# Reading a minibinder interface, swap by swap

How does a small protein hold on to a surface that mixes exposed strand backbone, greasy side chains and charged loops? Backbone groups need hydrogen-bond partners, nonpolar groups favor a close-fitting cover, and charges are costly to take out of water. A 63-residue minibinder faces this problem on a TNase-like domain-containing protein from Sulfurimonas.

Target sequence: MFIIPLFALDAKEPTMMMVKRGINNSLQEFQIAPYYSFVCKPYGVVTLDEVLNSKETDKECKNTLQKFYIQNPRLYNLYRRYLKRKSFYHVEYLDKSCLVHAKGELTFSEILLQNGIALIDKGFKDEIYNARFKSAQKSAETWKRGMFSDQKVLSCMKRFY

Starting binder: MIFRARFRYKNLERLLELVRELIDAFEEAISEMPDYEFFLEMRVSRDGDTYVLDVVWEYRRRR

This is the structural model for those sequences.
Amino acid sequence: MFIIPLFALDAKEPTMMMVKRGINNSLQEFQIAPYYSFVCKPYGVVTLDEVLNSKETDKECKNTLQKFYIQNPRLYNLYRRYLKRKSFYHVEYLDKSCLVHAKGELTFSEILLQNGIALIDKGFKDEIYNARFKSAQKSAETWKRGMFSDQKVLSCMKRFY
Amino acid sequence: MIFRARFRYKNLERLLELVRELIDAFEEAISEMPDYEFFLEMRVSRDGDTYVLDVVWEYRRRR
Repeated sequence: MFIIPLFALDAKEPTMMMVKRGINNSLQEFQIAPYYSFVCKPYGVVTLDEVLNSKETDKECKNTLQKFYIQNPRLYNLYRRYLKRKSFYHVEYLDKSCLVHAKGELTFSEILLQNGIALIDKGFKDEIYNARFKSAQKSAETWKRGMFSDQKVLSCMKRFY
Repeated sequence: MIFRARFRYKNLERLLELVRELIDAFEEAISEMPDYEFFLEMRVSRDGDTYVLDVVWEYRRRR
């Protein structure tokens, strides 16, 4: 019988995808096969990049967020440091979002939250990640990282995310 | 080379769109890389209110 065993897809096999390219902190392209790649956003969060690029965000807030990134190039380029092109990561895809394990068990969503350039998505519910994401965002709030160091940025983000 | 991926969708229609895209990409790979053997396996399952698509994509040079 020439049938590949169904357990070849069981949960013990790693789900590894290559970063084809990073676009910004909100959008990465992953490749899983020749002639197939896809773009996704970080799971369970809304980034400054998303708000900056949204048609719903007014001109004043777009200027505010752009100036923030000009003044904070390390945060603007955060995705480049953690999601290296042509490197492989554990990735799970859900409805255009990716849960990416960027540094051991630490997800890229948590890295973004810890650095204060994302907020937990409204209505986000995940039995495993709710507490972890809340803790990551709290850390950024406590230590005044990213948007939590700049009231104009925080106000714009909360108004349009 | 073996690629393994897991996709989760709350909407079955979105999962079916991905299945179509993968089949189209598979056919293109076969056409453009005749020196290779290709294998594509897809498995659909449910985990609560979420549909799960597990993909195995393998290819190797023909002998």

The binder's first strand lies alongside target Tyr93 to Asp95, and its helix passes over target Tyr35 and Tyr36. All structures and binding changes here are computed, and none is confirmed by measurement. Every swap is in the binder, and each candidate is compared with the parent sequence, the best design up to that point.

## Y9F

Binder Tyr9, in the first strand, rests against target Tyr93 and Asp95. Suppose someone claims that Y9F improves predicted binding. Would you agree?

The prediction disagrees: it is about equal, and the parent sequence stays. Phe9 keeps the Tyr93 contact but leaves Asp95, suggesting that the ring matters more than its hydroxyl.

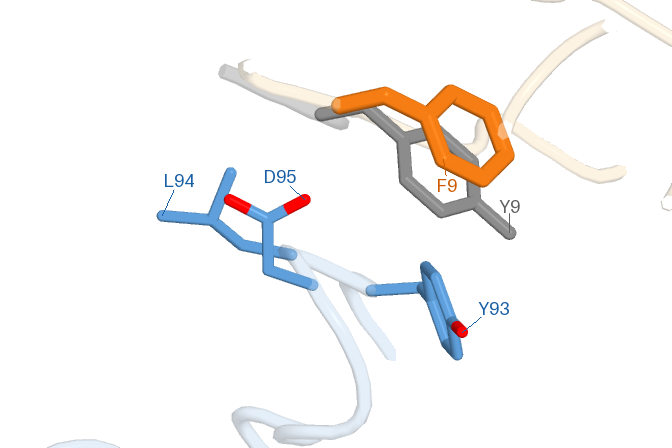
Y9F beside target Tyr93, Leu94 and Asp95, with the old side chain gray, the new one orange and target residues blue. In every panel, a dashed line is a polar contact in that particular model; the discussion ignores those that don't recur across predictions.

## R4N

Binder Arg4, in the same strand, only grazes target Leu9 and Pro14 to Met16. If your budget covers only predicted improvements, does R4N qualify?

It doesn't; predicted binding goes down, and the candidate has no reliable placement on the target. Such faint starting contacts do not explain the loss.

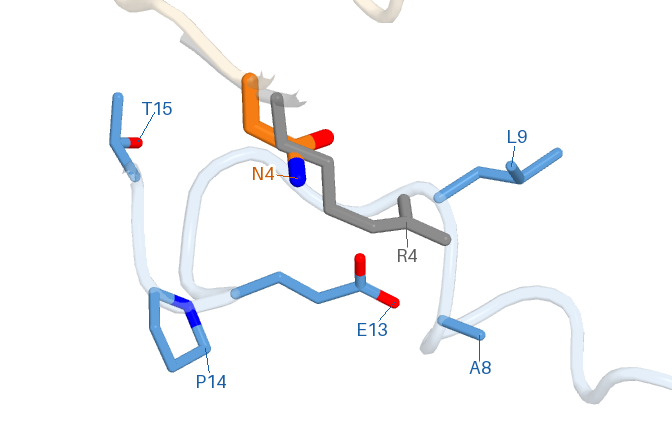
R4N with target Ala8, Leu9, Glu13, Pro14 and Thr15.

## Y59W

Binder Tyr59, in the third strand, lies against target Pro34. How does Y59W compare with the parent sequence in predicted affinity?

It falls short, and how it would dock is uncertain. Aromatic rings stack well on proline, but tryptophan's double ring may be too large here.

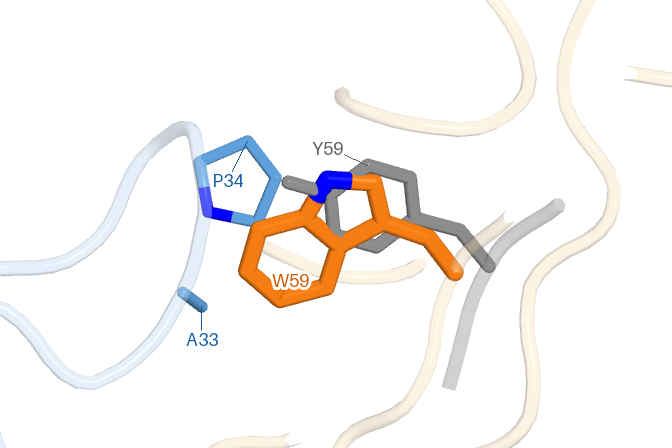
Y59W with target Ala33 and Pro34.

## K10H/L18M

Binder Lys10, in a loop, hydrogen-bonds through its backbone to target Asp95, while Leu18 in the helix touches target Tyr36. Is predicted binding lost with K10H/L18M?

No, there is a large predicted gain, and this becomes the parent sequence. His10 keeps the backbone bond, adds a side-chain hydrogen bond to Asp95 and nestles against both it and target Leu94. Met18 still touches Tyr36. Binder Arg6 loses its backbone bond to target Tyr93, and Arg8 its salt bridge to target Glu92. Histidine's combination of a flat ring and polar nitrogens is a plausible cause, but the two swaps cannot be separated.

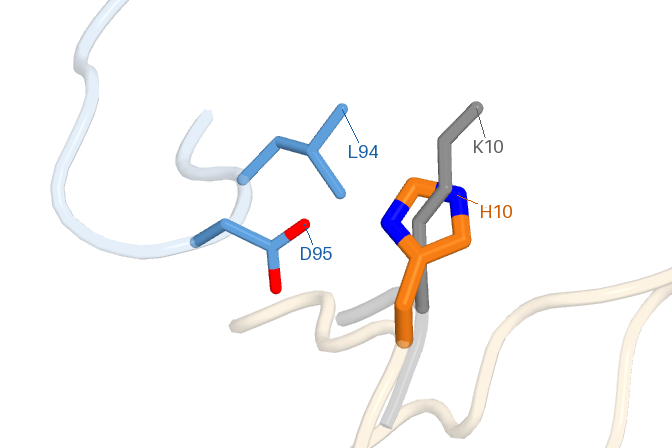
K10H with target Leu94 and Asp95.

## E32P

Binder Glu32, at the end of the helix, leans on target Tyr35. Would you accept the claim that E32P is a better predicted binder?

You should not; it is predicted to bind worse. Pro32 still meets Tyr35, but binder Ala25, Glu28 and Met33 no longer do. Proline lacks a backbone NH and probably distorts this stretch.

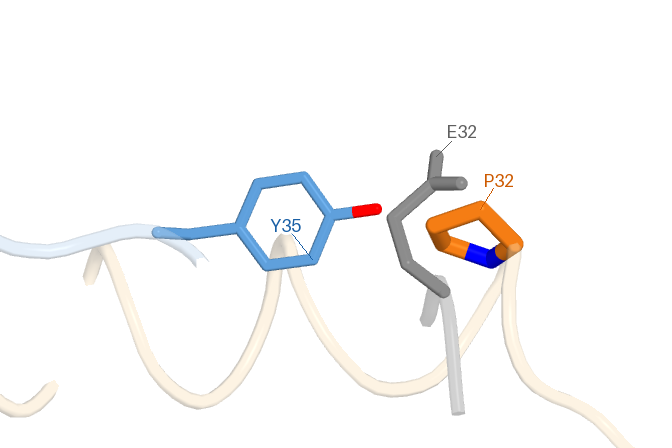
E32P with target Tyr35.

## R8K/M18I/F38Y

Binder Arg8 pairs its backbone with target Tyr93 and Asp95 and touches Leu94. Met18 contacts target Tyr36, and the binder's own Phe38, in the second strand, brushes target Pro34. Does R8K/M18I/F38Y earn a place in a budget reserved for improvements?

It doesn't; predicted binding drops sharply, and no dependable complex emerges. Each swap looks conservative, yet together they are poorly tolerated, and none can be singled out.

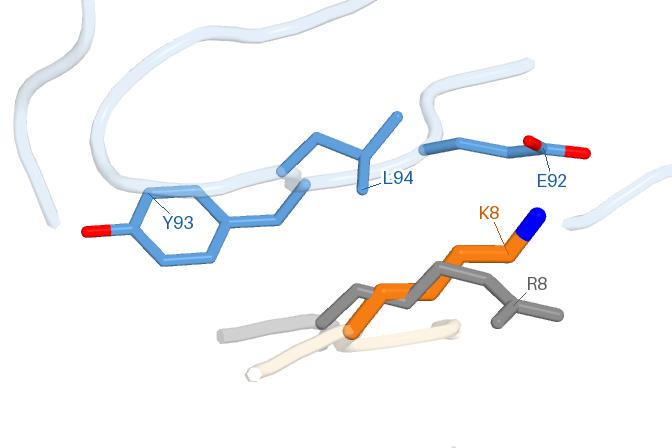
R8K with target Glu92, Tyr93 and Leu94.

## M18W/R43F

Binder Met18 sits against target Tyr36, and Arg43, in the second strand, scarcely reaches target Leu9. Where does M18W/R43F stand relative to the parent sequence?

It falls far short in predicted affinity. Trp18 hydrogen-bonds to Tyr36 and touches it along with target Phe38 and Tyr93, while Phe43 meets target Pro5. However, binder Glu21 loses its hydrogen bond and packing with Tyr36. The bulky indole may displace a useful partner, though Phe43 could also contribute.

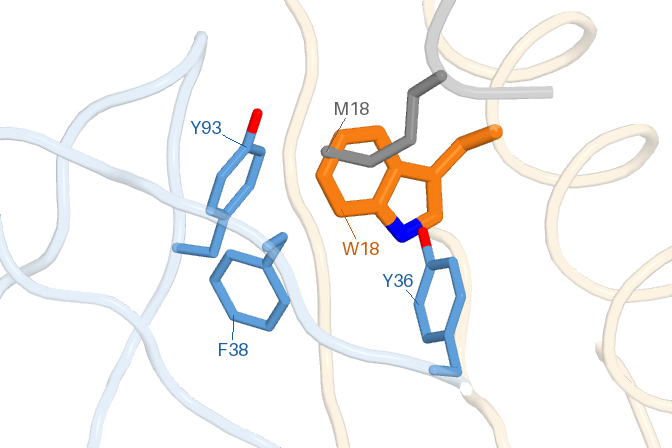
M18W with target Tyr36, Phe38 and Tyr93.

## R8Y/E28R/E32W

Binder Arg8 pairs with the target strand beside Leu94, and Glu28 and Glu32 in the helix both touch target Tyr35. Does R8Y/E28R/E32W cost any binding?

Yes, predicted binding declines. Tyr8 preserves the pairing and packs against target Tyr93 and Leu94. Trp32 stays on Tyr35, Arg28 trades packing for a hydrogen bond to that residue's backbone, and binder Ala25 loses touch with it. The larger side chains may spoil the helix's fit.

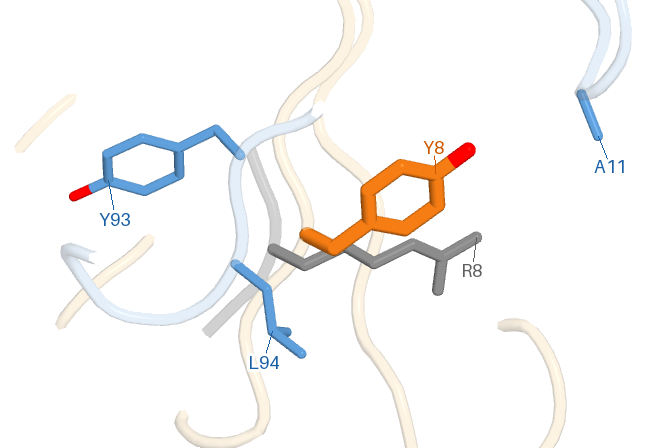
R8Y with target Ala11, Tyr93 and Leu94.

## F3T/E21K/E32Y

Binder Phe3, in the first strand, covers target Ile32. Glu21 hydrogen-bonds to and packs against target Tyr36, and Glu32 touches Tyr35. The claim is that F3T/E21K/E32Y improves the parent sequence. Do you agree?

Disagree; predicted binding is weaker. Thr3 keeps touching Ile32 and bonds to its backbone, and Tyr32 remains on Tyr35, but Lys21 finds no lasting partner. Losing the carboxylate that bonds to Tyr36 is one likely cost.

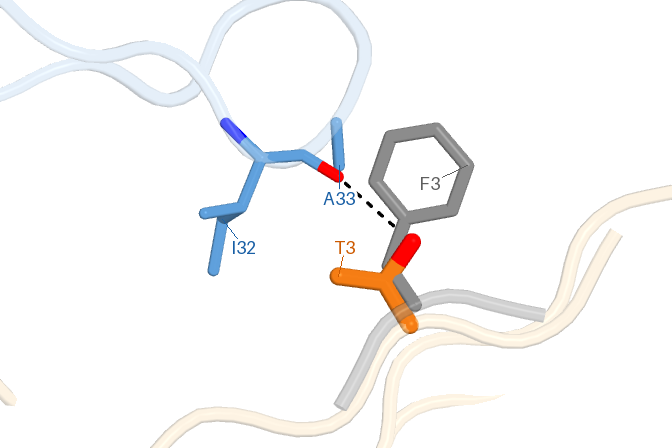
F3T with target Ile32 and Ala33.

## E28P

Binder Glu28 meets target Tyr35 from within the helix. If only improvements are funded, does E28P qualify?

It doesn't; computed binding falls. Pro28 still touches Tyr35 and binder Phe3 gains target Pro34, but binder Ala25 parts from Tyr35. Proline probably bends the helix out of its close fit.

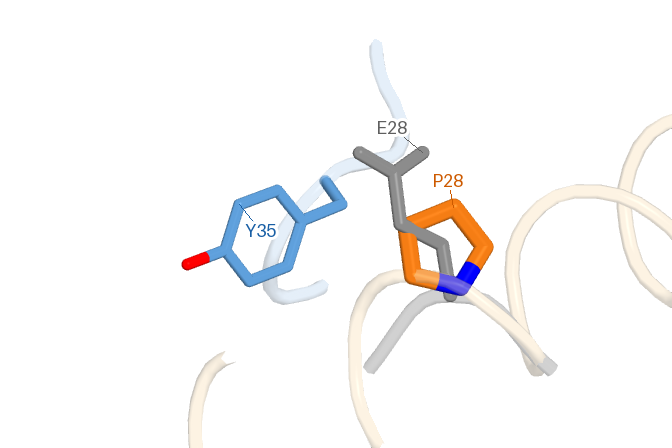
E28P with target Tyr35.

## R6H/E28W/M33L

Binder Arg6, in the first strand, skims target Ala11, Lys12, Thr15 and Tyr93. Glu28 touches Tyr35, and Met33, in the loop after the helix, spans target Pro34 and Tyr35. How does R6H/E28W/M33L measure up?

Its predicted affinity is below the parent sequence's. His6 only brushes Tyr93, Trp28 stays on Tyr35, and Leu33 keeps Tyr35 but gives up Pro34. Methionine's longer reach may matter, although the swaps share the result.

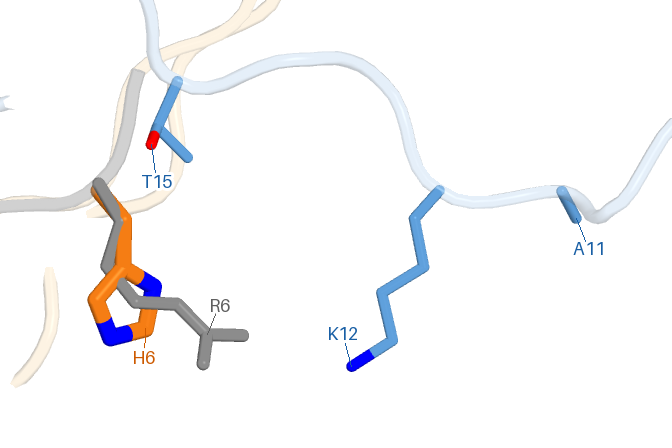
R6H with target Ala11, Lys12 and Thr15.

## L22I

Binder Leu22, in the helix, packs against target Tyr36. Is binding lost with L22I?

No, it is predicted to improve, and this is the new parent sequence. Ile22 touches the same tyrosine, so the contacts offer no clear explanation. Moving the side-chain branch nearer the backbone may give a snugger fit.

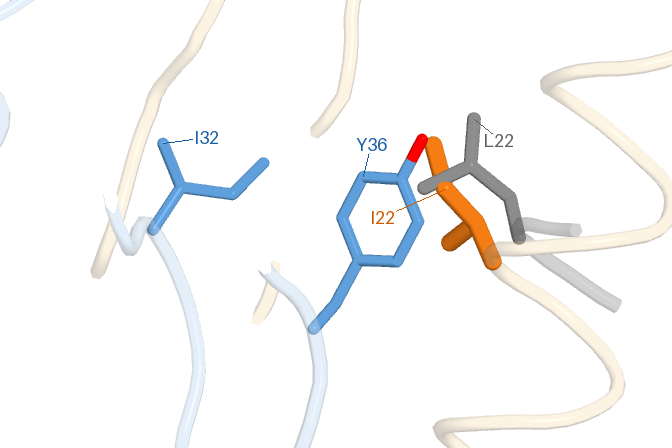
L22I with target Ile32 and Tyr36.

## E32K

Binder Glu32 still lies against target Tyr35. Would you agree that E32K, which reverses its charge, makes a better binder?

The prediction puts the two about level, so the parent sequence stays. Lys32 also touches Tyr35, and binder Arg4 picks up target Lys12. The contact probably relies on the side chain's carbon stem more than its charge.

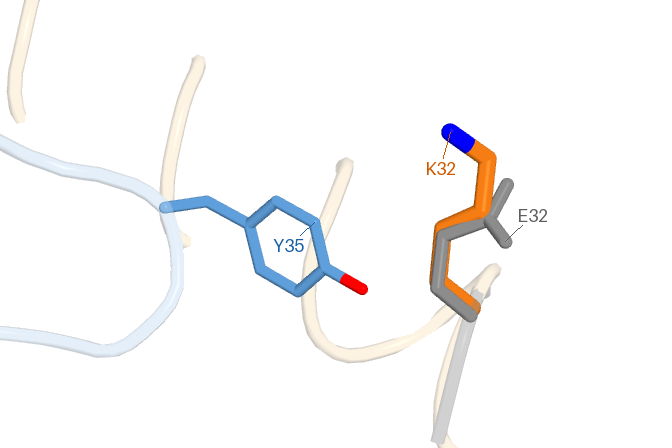
E32K with target Tyr35.

## F3M/H10R

Binder Phe3 covers target Ile32, and His10 rests on target Leu94 and Asp95, bonding to the latter through backbone and side chain. Is F3M/H10R worth funding as an improvement?

It isn't; predicted binding goes down. Met3 still reaches Ile32, and Arg10 keeps the packing and backbone bond while forming a salt bridge with Asp95. An exposed salt bridge may repay little, and either lost ring could account for the decline.

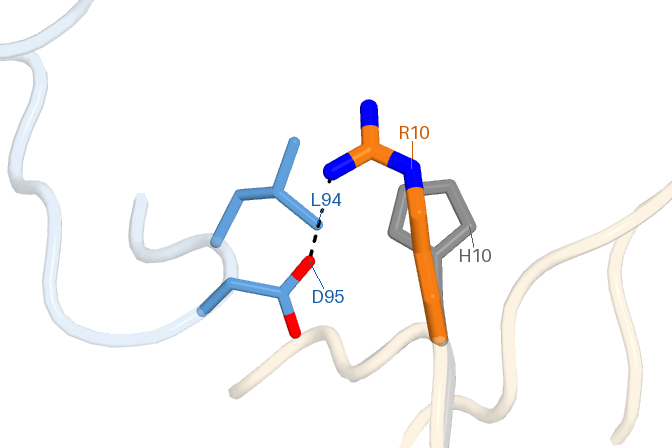
H10R with target Leu94 and Asp95.

## F7Q/M33I

Binder Phe7, in the first strand, sits among target Met17, Ile32, Phe38 and Tyr93, while Met33 spans Pro34 and Tyr35. How does F7Q/M33I compare with the parent sequence?

It is far behind in predicted affinity, with no trustworthy binding arrangement. Putting a polar amide into that greasy pocket is the likeliest problem, though Ile33 may add to it.

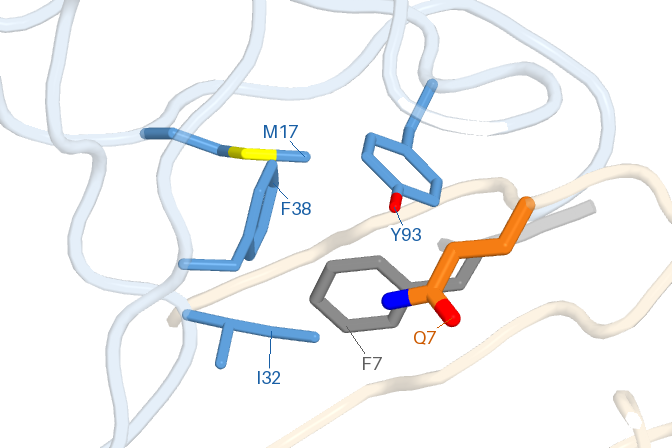
F7Q with target Met17, Ile32, Phe38 and Tyr93.

## F3I/H10F/M33F

Binder Phe3 touches target Ile32, His10 packs on Leu94 and hydrogen-bonds to Asp95, and Met33 covers Pro34 and Tyr35. Does binding suffer with F3I/H10F/M33F?

Yes, predicted binding declines steeply. Ile3 contacts Ile32 and target Ala33, but Phe33 misses Pro34, and Phe10 retains its packing without any hydrogen bond to Asp95. Elsewhere, binder Met18 regains Tyr36, and Tyr9 loses a hydrogen bond to target Tyr93. Leaving the aspartate beside a nonpolar ring is plausibly part of the cost.

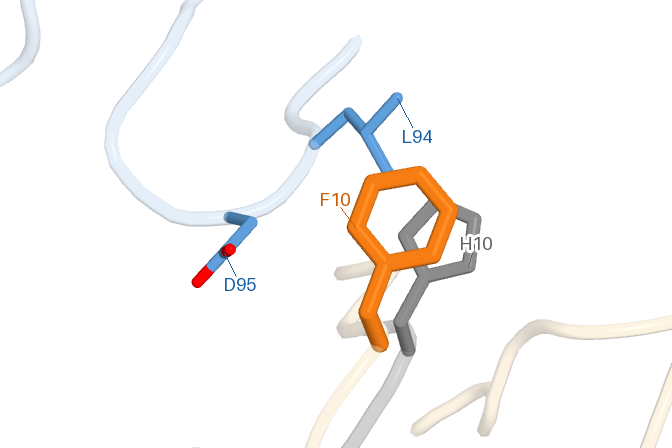
H10F with target Leu94 and Asp95.

## Y9F/E28T/D54I

Binder Tyr9 hydrogen-bonds to target Tyr93 and touches both it and Asp95. Glu28 meets Tyr35, and Asp54, in the third strand, has no persistent target contact. Is it fair to claim that Y9F/E28T/D54I binds better?

Yes, it is predicted to bind better and becomes the parent sequence. Phe9 keeps only its packing on Tyr93, Thr28 stays on Tyr35, and Ile54 grazes target Asp10. The contacts explain little. Y9F alone was neutral in an earlier parent sequence, which hints at the other swaps. Isoleucine suits strands and removes a negative charge near Asp10, but its effect is not isolated.

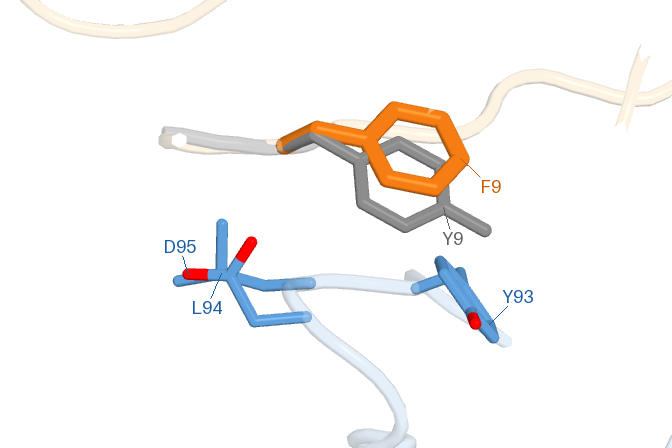
Y9F with target Tyr93, Leu94 and Asp95.

## E32K/Y59F

Binder Glu32 rests on target Tyr35, and Tyr59 on target Pro34. On a budget for improvements only, does E32K/Y59F qualify?

It doesn't; predicted binding is flat. Both contacts survive, and binder Arg4 gains a salt bridge with target Glu13. Since E32K alone was also neutral, the hydroxyl at position 59 seems dispensable.

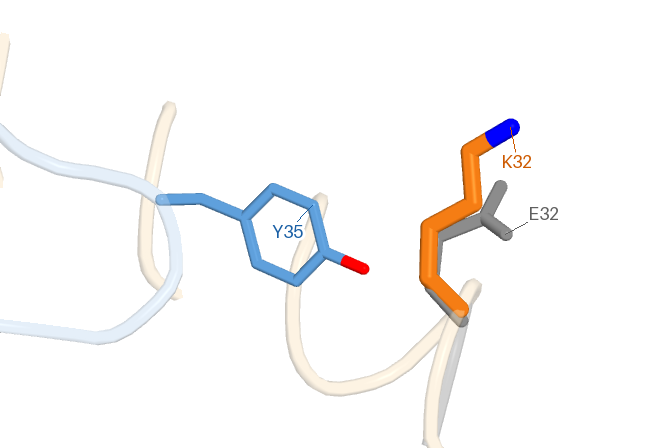
E32K with target Tyr35.

## A5S/R8L/E32I

Binder Ala5, in the first strand, touches target Ile32. Arg8 pairs with target Tyr93 and Asp95 while touching Leu94, and Glu32 meets Tyr35. How does A5S/R8L/E32I compare in predicted affinity?

It falls well short of the parent sequence. All these contacts persist, so they do not explain the large drop. Serine's hydroxyl may sit badly against the nonpolar Ile32, but any of the swaps could be responsible.

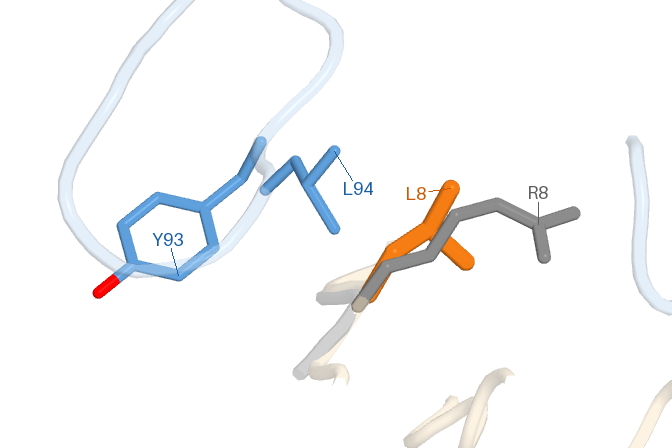
R8L with target Tyr93 and Leu94.

## The resulting design

The best design overall is the Y9F/E28T/D54I candidate, which carries Y9F/K10H/L18M/L22I/E28T/D54I relative to the start. It is predicted to bind far better than the starting binder, with a confidently modelled interface.

Final binder: MIFRARFRFHNLERLLEMVREIIDAFETAISEMPDYEFFLEMRVSRDGDTYVLIVVWEYRRRR

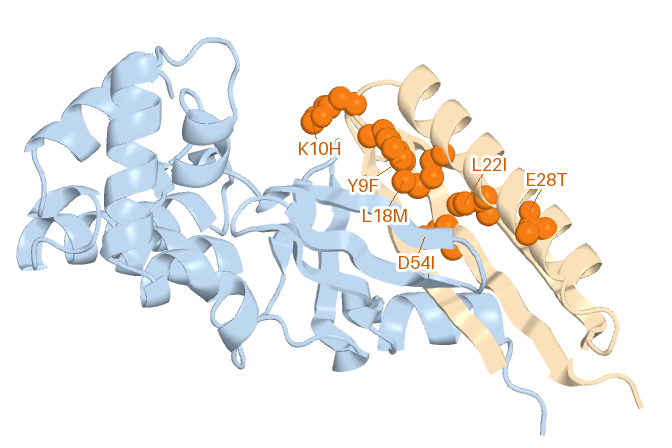
The whole final complex, with the target pale blue, the binder pale orange and side chains that differ from the start as orange spheres.

## What this target wants

The predictions favor a binder strand that pairs through position 8 with the backbone of target Tyr93 and Asp95. Every candidate replacing Arg8 fares worse, though always with other swaps present. Along this strand, the favored design has Phe3 and a small Ala5 against target Ile32, Phe7 in the greasy pocket, and an aromatic ring at position 9 on Tyr93. Just beyond, His10 both packs and hydrogen-bonds at Asp95.

On the helix, the predictions favor moderately sized nonpolar residues, Met18 near target Tyr93 and Ile22 on Tyr36, with Glu21 free to hydrogen-bond to Tyr36. Binder Ala25, Thr28 and Ala29 lie close against target Tyr35, and position 32 accepts glutamate or lysine. Target Pro34 is covered by binder Met33, Trp57 and a single ring at position 59.

The predictions argue against proline in the helix, asparagine at position 4 and tryptophan at position 59. With less certainty, because the swaps came in groups, they also disfavor a polar residue at position 7, bulky rings at 18, 28 and 32, and trading an established hydrogen bond for extra packing.